# Designing a nanobody against a monarch butterfly protein

A lone glutamate is the only acidic residue in this site, sitting on a strand among phenylalanines, a proline and a glycine. The target is C3 and PZP alpha-2-macroglobulin domain-containing protein 8 from Danaus plexippus, possibly just one domain of it.

Target sequence: MKWIHAKDGHAPLGALMAGFTVFGEPIFIARARHERALIPGKLIHSHGCAYISWGGLEFKKYEYEVLMDEKKQWIATSGNKIPLNAYPGGKTENHEVLFIGRVVGYKGETTPGKVQASQKVLYIPWGGKEISFSDYEILCR

Starting nanobody: QVQLVESGGGLVQPGRSLRLSCAASGYTYKIEFMAWYRQAPGKQRELVASINSLGATYYADSVKGRFTISRDNGKNTVYLQMNSLKPEDTAVYYCNVNSYNYWGQGTQVTVSS

Computed backbone of the complex, before any changes:
């Protein structure tokens, strides 16, 4: 499992494609530090940045780590039903593990974000906001 | 050993056309998205046009109606038909696959009277 440092919207060759924009541009998984947390979110090359969500809002991040493509699968789940082989992506400021999830087809986009078991949701950064979903796919080994 | 080889650039007068080609090779993964970027002197590289594996296209406002992106049936070659060229289209043009940070040498397009 590898996270590679990158910046300014760049994704290394071989980065995991987690979704697509409405125009079909690949969306990668990136994680960044924010308010003493390490938060997985989305990376869109043409936007020049990654995005994470926290505290109800979406934040741009210009330096981040990118998840590389290895043998991984997306599993449909809901709430706090976290498979034993779920892939950890970060942690909150209180050290709760954040997993990696995605929602398929929200406003035409497939968008990755953070799964927080204590909140029983996936959160994604979208349109300046932190948006939650109780039904989602979670990244597993 | 991924390779991206751009071709078809040149020096042309305003109002003329050029057709750029990009041959992409060495993949072990599916090509989901192909794009043309350009970089003028002193400017940042910018997205010009893109096409996904389903044929959906995007164009920057500055080229919409003048440029057409396409790909062949083999799906390893992407083209940019550039019509009604203007001096502001002068740049090095690069193709890109799957938005990865990997680039070829590019092809120079110069539009001047």
């Amino acid at each position: 499992m590898k996270w590679i440092h990158a910046k300014d919207g760049h994704a290394p060759l071989g980065a995991l494609m987690a979704g697509f924009t409405v125009f079909g541009e690949p969306i990668f998984i990136a994680r960044a530090r924010h308010e003493r947390a390490l938060i997985p979110g989305k990376l869109i090359h043409s936007h020049g940045c990654a995005y994470i969500s926290w505290g109800g809002l979406e934040f741009k991040k210009y330096e981040y780590e990118v998840l590389m493509d290895e043998k991984k699968q997306w599993i449909a789940t809901s709430g706090n039903k976290i498979p034993l082989n779920a892939y950890p992506g970060g942690k909150t400021e209180n050290h709760e593990v954040l997993f990696i999830g995605r929602v398929v087809g929200y406003k035409g986009e497939t968008t990755p974000g953070k799964v927080q078991a204590s909140q029983k949701v996936l959160y994604i950064p979208w349109g300046g906001k932190e948006i939650s979903f109780s039904d989602y796919e979670i990244l597993c080994r | 050993q991924v390779q991206l080889v751009e071709s078809g650039g040149g020096l042309v007068q305003p109002g003329r056309s050029l057709r750029l080609s990009c041959a992409a090779s060495g993949y072990t993964y599916k090509i989901e998205f192909m794009a043309w970027y350009r970089q003028a002197p002193g400017k940042q590289r910018e997205l010009v046009a893109s096409i996904n594996s389903l044929g959906a296209t995007y164009y920057a406002d500055s080229v919409k109606g003048r440029f057409t992106i396409s790909r062949d049936n083999g799906k390893n070659t992407v083209y940019l038909q550039m019509n009604s060229l203007k001096p502001e289209d002068t740049a090095v043009y690069y193709c890109n696959v799957n938005s990865y940070n990997y680039w070829g040498q590019g092809t120079q397009v110069t539009v001047s009277s």

Every structure and outcome here is computed, and none is measured. Numbering runs sequentially along each chain, without an antibody numbering scheme. Each design is compared with the parent sequence, meaning the best so far.

At the start, the binder's CDR3 meets the target loop around H10 to M17, along with E25, F28 and H45. CDR1 lies against M17, F20 and G24 to P26, CDR2 touches F23, and framework residues reach L13 and the helical H45 and S46.

## Design 1: S99M

What happens when a small CDR3 serine becomes a long methionine?

Result: The design ranks far lower. Binder S99 hydrogen-bonds to target E25 and rests against F28 and H45, whereas the variant cannot be placed reliably. Methionine lacks the hydroxyl and may be too long for the space.

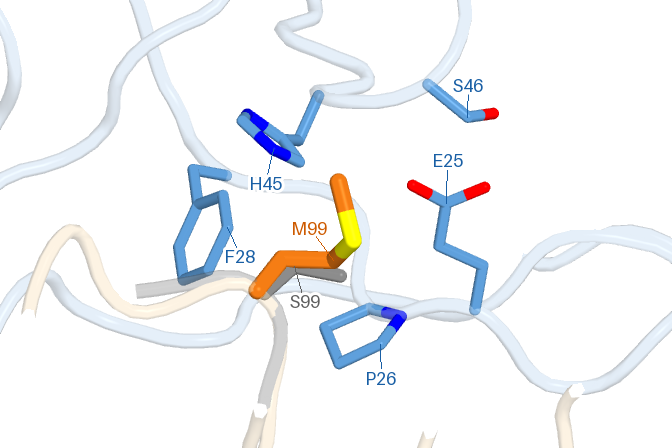
S99M laid onto the parent pose near target E25, F28 and H45, with the old side chain gray, the new one orange and target residues blue. Only one of the repeated predictions is pictured each time, with dashes for its possible hydrogen bonds; only those that persist from model to model count as bonds in the text.

## Design 2: F33N/N101D

How do an asparagine in CDR1 and an aspartate in CDR3 fare together?

Result: The pair is computed to be strongly unfavorable. In the parent, binder F33 covers target G24, E25 and P26, while N101 hydrogen-bonds to H10 and, backbone to backbone, to A11. The variant's position is uncertain, and either the lost ring or the added charge could be responsible.

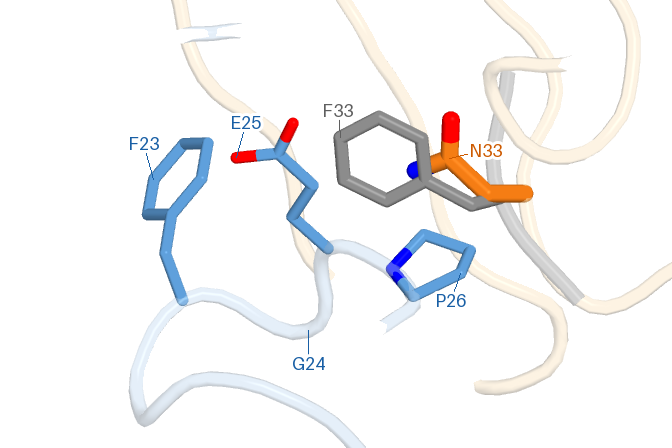
F33N beside target F23, G24, E25 and P26.

## Design 3: F33W

What does a larger aromatic ring do in CDR1?

Result: The model makes binding much less likely. No dependable arrangement replaces binder F33's packing on target G24 to P26. Glycine and proline offer a good surface for a flat ring, but tryptophan's double ring may not fit it.

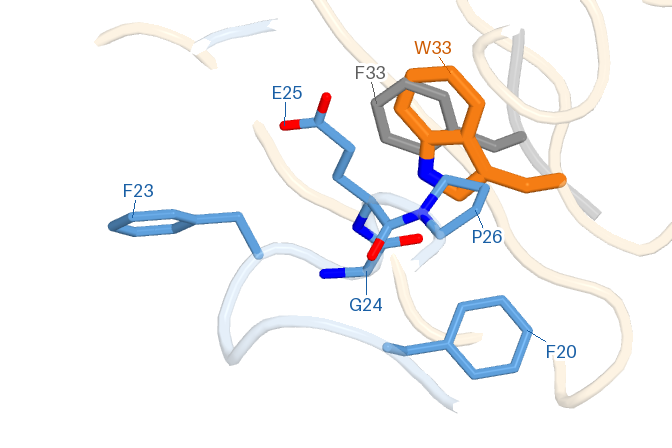
F33W with target F20 and F23 to P26.

## Design 4: K30S/Y100L

What follows from serine in CDR1 and leucine in CDR3?

Result: A much weaker binder is expected. Binder K30 only grazes target M17, but Y100 lies against L13, G14, A15 and F28 and hydrogen-bonds to the A15 backbone. The variant has no settled placement. Losing tyrosine is the likelier cause, though the changes are not separated.

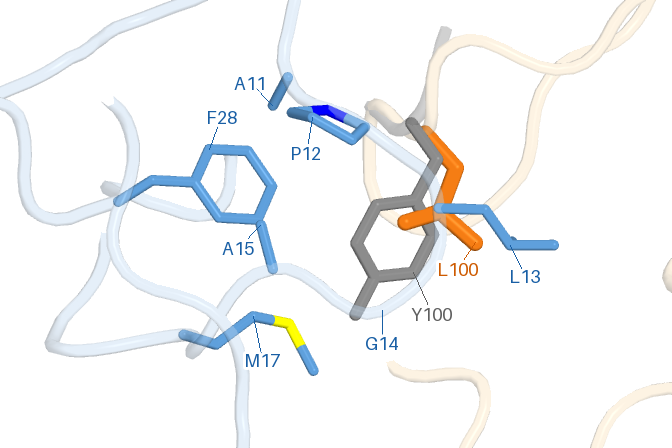
Y100L laid onto the parent pose near target L13, G14, A15 and F28.

## Design 5: Y29F/E32M

How does the model respond to two less polar side chains in CDR1?

Result: This design ranks higher and becomes the parent sequence. Binder Y29 has no consistent contact, whereas F29 reaches target L13. Binder E32 lies against target M17 and F20, and M32 keeps the F20 contact. Removing a hydroxyl and a charge plausibly suits these hydrophobic neighbors, but neither change can be credited alone.

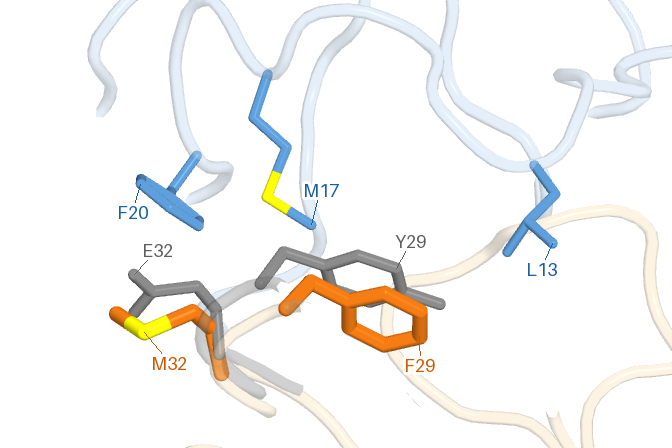
Y29F and E32M with target L13, M17 and F20.

## Design 6: T57A/N98R

What comes of alanine in CDR2 and arginine in CDR3?

Result: The combination ranks far below the parent. Binder T57 merely brushes target F23, and N98 rests on M17. The model cannot dock the variant with confidence. A long, charged arginine may sit poorly beside methionine, although T57A could contribute.

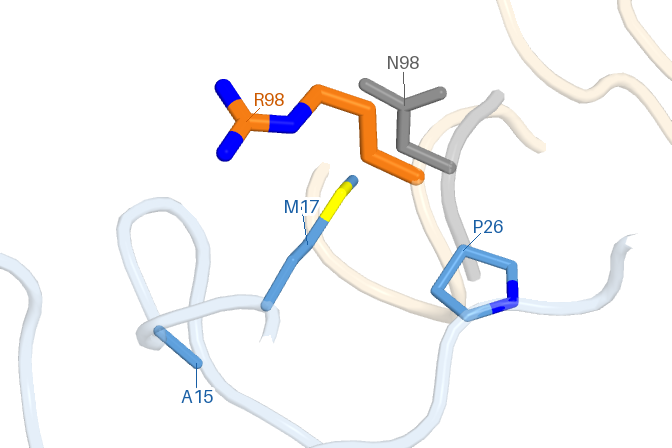
N98R laid onto the parent pose near target A15, M17 and P26.

## Design 7: N52H

What is the effect of histidine at this CDR2 position?

Result: The change is computed to be very unfavorable. Binder N52 lightly touches target F23 and G24. H52 instead meets V22 and hydrogen-bonds to the G108 backbone, with the nanobody in a different pose. These new contacts accompany a rearrangement, perhaps because the ring does not fit the original one.

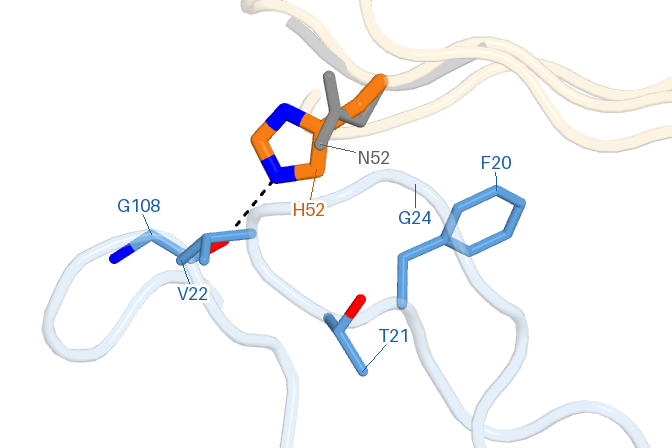
N52H near target F20, V22, G24 and G108, with the old binder laid onto the new pose.

## Design 8: F33Y/N101M

What about adding a hydroxyl in CDR1 and a methionine in CDR3?

Result: The design is expected to be a weaker binder. Binder Y33 still covers target G24 to P26. M101, like N101 in this parent, touches target H10 and keeps the backbone hydrogen bond to A11. The contacts do not explain the decline or show which change causes it.

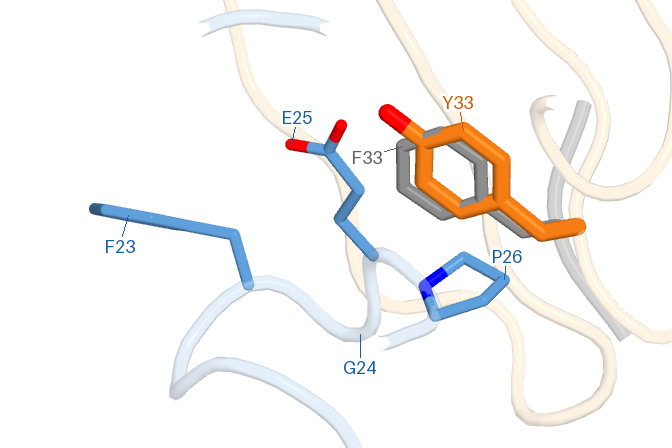
F33Y beside target F23, G24, E25 and P26.

## Design 9: S99D

How does an acidic side chain fare in place of the CDR3 serine?

Result: It is far less likely to bind, by the model. In this parent, binder S99 sits against target P26, F28 and H45, while the variant finds no reliable position. Aspartate is larger and would bring negative charge near target E25, so crowding and repulsion are both plausible.

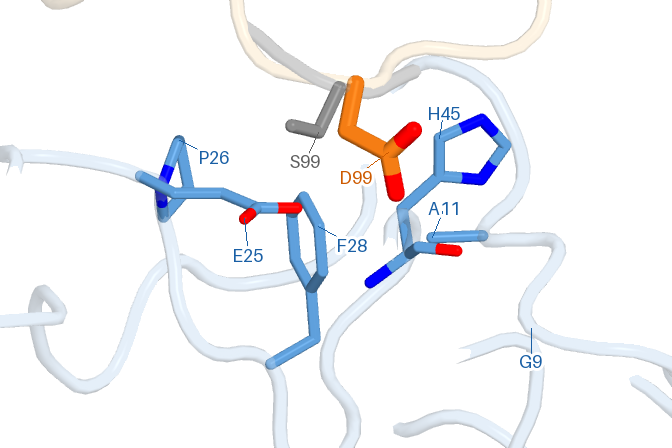
S99D laid onto the parent pose near target E25, P26, F28 and H45.

## Design 10: F33R

What happens when arginine replaces the CDR1 phenylalanine at 33?

Result: The ranking falls steeply. Binder F33's contacts with target G24 to P26 give way to an uncertain complex. Arginine could in principle pair with E25, but this patch appears to prefer a compact, nonpolar ring.

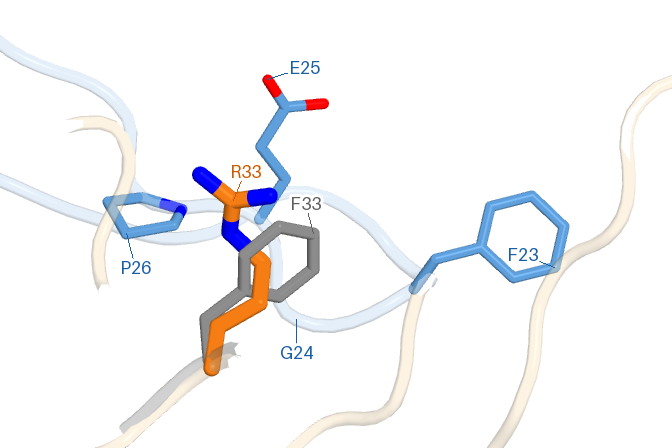
F33R laid onto the parent pose near target F23 to P26.

## Design 11: Y100G

What does removing this CDR3 side chain altogether do?

Result: Much weaker binding is predicted. Binder Y100 spans target L13, G14, A15, M17 and F28 and hydrogen-bonds to the A15 backbone. With glycine, the model cannot settle on a complex, probably because that packing is gone and the loop is more flexible.

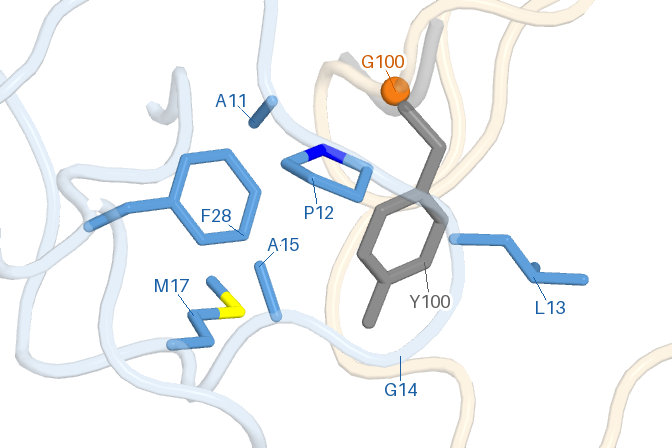
Y100G with target A11 to A15, M17 and F28.

## Design 12: S99A

How does the design fare with alanine in place of the CDR3 serine?

Result: The change is computed to be favorable and joins Y29F/E32M in the parent sequence. Binder S99 touches target P26, F28 and H45. A99 packs against E25, P26 and F28, and its backbone hydrogen-bonds to H45. Binder W103 also gains contact with H45, while Y37 loses H45 and V2 loses L13.

Taken with methionine and aspartate, this suggests a tight space suited to a small, uncharged residue. The serine's hydrogen bond to E25 is already absent after design 5, so its hydroxyl may have little to offer.

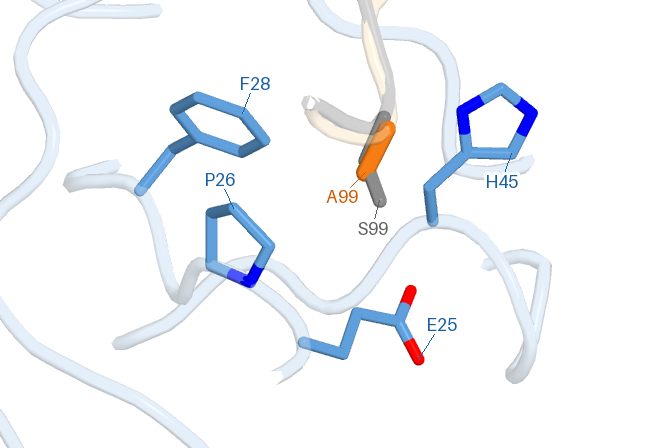
S99A among target E25, P26, F28 and H45.

## Design 13: Y100T

What if the CDR3 tyrosine at 100 becomes a shorter hydroxyl-bearing residue?

Result: The design ranks much lower. Binder Y100 now touches target P12 as well as L13 to A15, M17 and F28, but the variant's placement is unreliable. Threonine is probably too short to cover that surface or reach the A15 backbone.

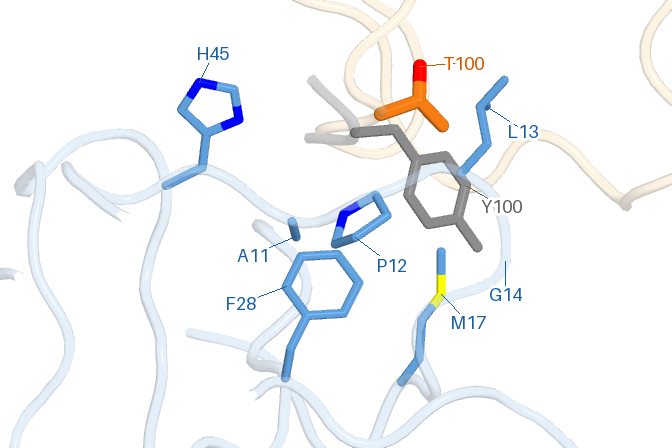
Y100T laid onto the parent pose near target P12, L13, G14, M17 and F28.

## Design 14: N98Y/N101M

What do two larger side chains do in CDR3?

Result: By the model, this pair is much less likely to bind. Binder N98 rests on target M17, and N101 hydrogen-bonds to H10 and A11. No trustworthy complex emerges. N101M retains its contacts in design 8, which hints at crowding from Y98, though the parent differs and neither change is isolated.

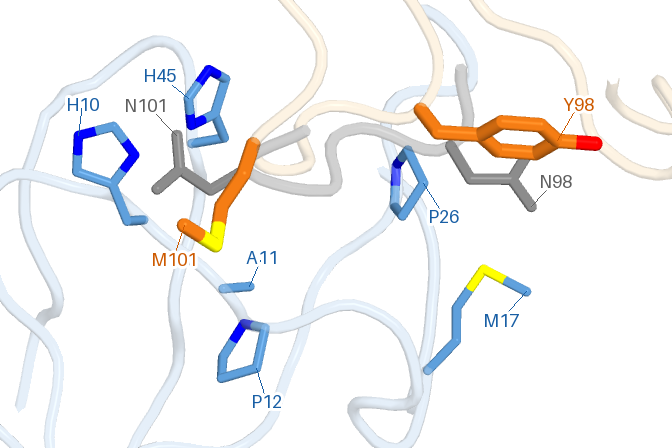
N98Y and N101M near target H10, A11, M17 and P26.

## Design 15: Y58S/N101P

How do serine in CDR2 and proline in CDR3 combine?

Result: The outcome is computed to be highly unfavorable, with no well-defined docking. Serine removes the ring that binder Y58 sets against target F23. Proline has no backbone NH and restricts the loop, which could disrupt binder N101's pairing with target A11. Either loss could matter.

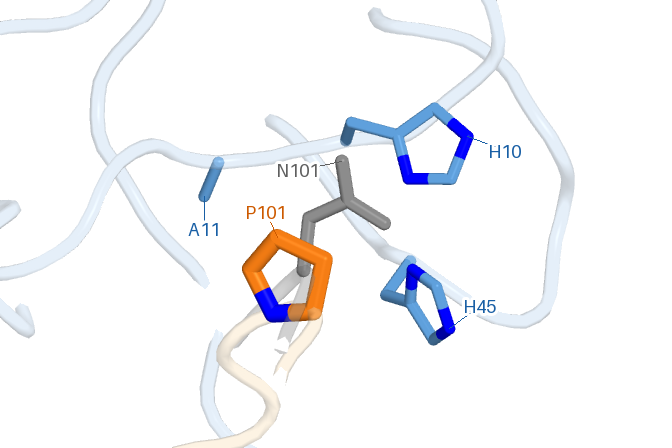
N101P beside target H10, A11 and H45.

## Design 16: Y100H

What does a smaller, polar ring do at position 100?

Result: The variant is expected to be a far weaker binder. Binder Y100's broad packing and hydrogen bond to target A15 have no reliable counterpart. Histidine can donate a hydrogen bond, but probably lacks the reach and nonpolar surface.

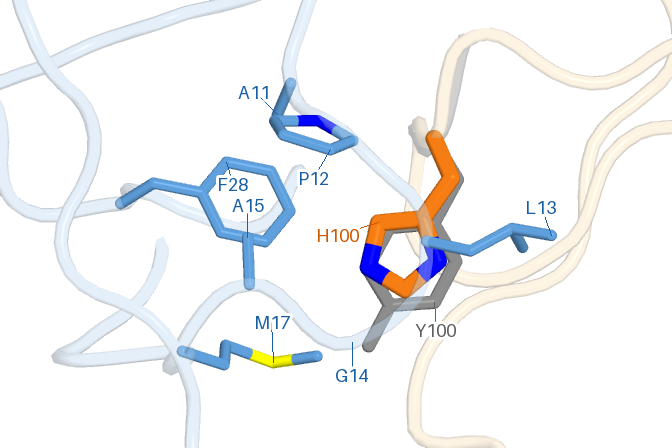
Y100H with target A11 to A15, M17 and F28.

## Design 17: N52Y/Y100M

What follows from tyrosine in CDR2 and methionine in CDR3?

Result: This design ranks far behind the parent. Binder N52 rests on target G24 and Y100 on the loop around A15, but the variant's orientation is unresolved. Y52 may be too bulky, and M100 offers neither ring nor hydroxyl. Their effects cannot be separated.

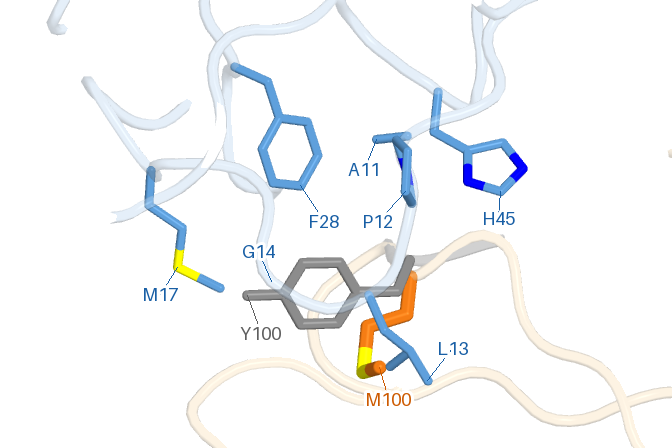
Y100M laid onto the parent pose near target P12, L13, G14, M17 and F28.

## Design 18: Y100F

What happens when the ring at 100 stays and only its hydroxyl goes?

Result: Binding is much less likely, by the model. Binder F100 still lies against target P12 to A15 and F28, but loses M17 and the hydrogen bond to the A15 backbone. Binder A99 also loses E25 and P26, while Y37 regains H45. The hydroxyl appears to hold CDR3 in register.

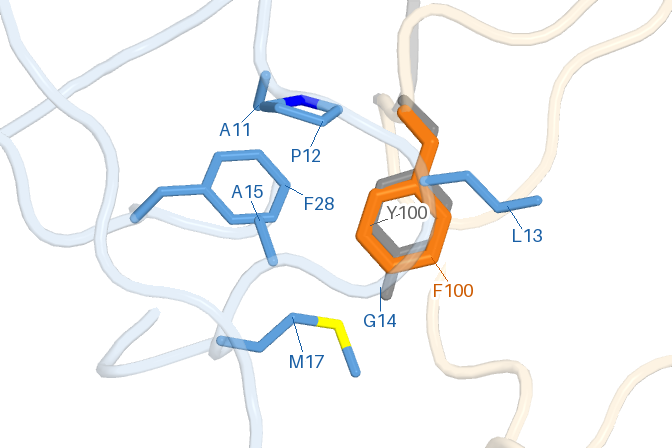
Y100F with target A11 to A15, M17 and F28.

## What this target wants from a binder

The best design overall is design 12, carrying Y29F/E32M/S99A. It ranks far higher than the starting nanobody, and its interface is predicted with confidence.

Final sequence: QVQLVESGGGLVQPGRSLRLSCAASGYTFKIMFMAWYRQAPGKQRELVASINSLGATYYADSVKGRFTISRDNGKNTVYLQMNSLKPEDTAVYYCNVNAYNYWGQGTQVTVSS

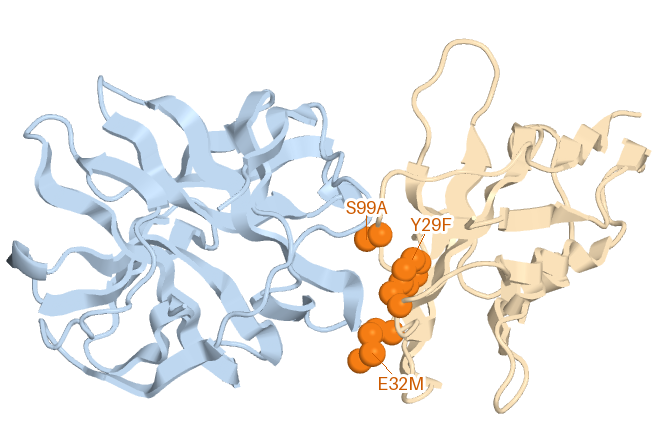
The final complex, with the target pale blue, the binder pale orange and side chains that differ from the start as orange spheres.

The predictions favor a CDR3 built around binder Y100, with its ring against target P12 to A15, M17 and F28 and its hydrogen bond to the A15 backbone. Beside it they favor a small alanine at 99, against target E25, P26 and F28. In CDR1, they favor F33 over target G24 to P26, and the nonpolar pair F29 and M32 against L13 and F20.

Binder N52, Y58, N98 and N101 meet target G24, F23, M17 and H10/A11 respectively. Keeping them is consistent with the predictions, although the evidence for the last three comes only from paired changes. The model disfavors bulk or negative charge at 99, tryptophan or arginine at 33, histidine at 52, and every replacement tried for Y100, even phenylalanine.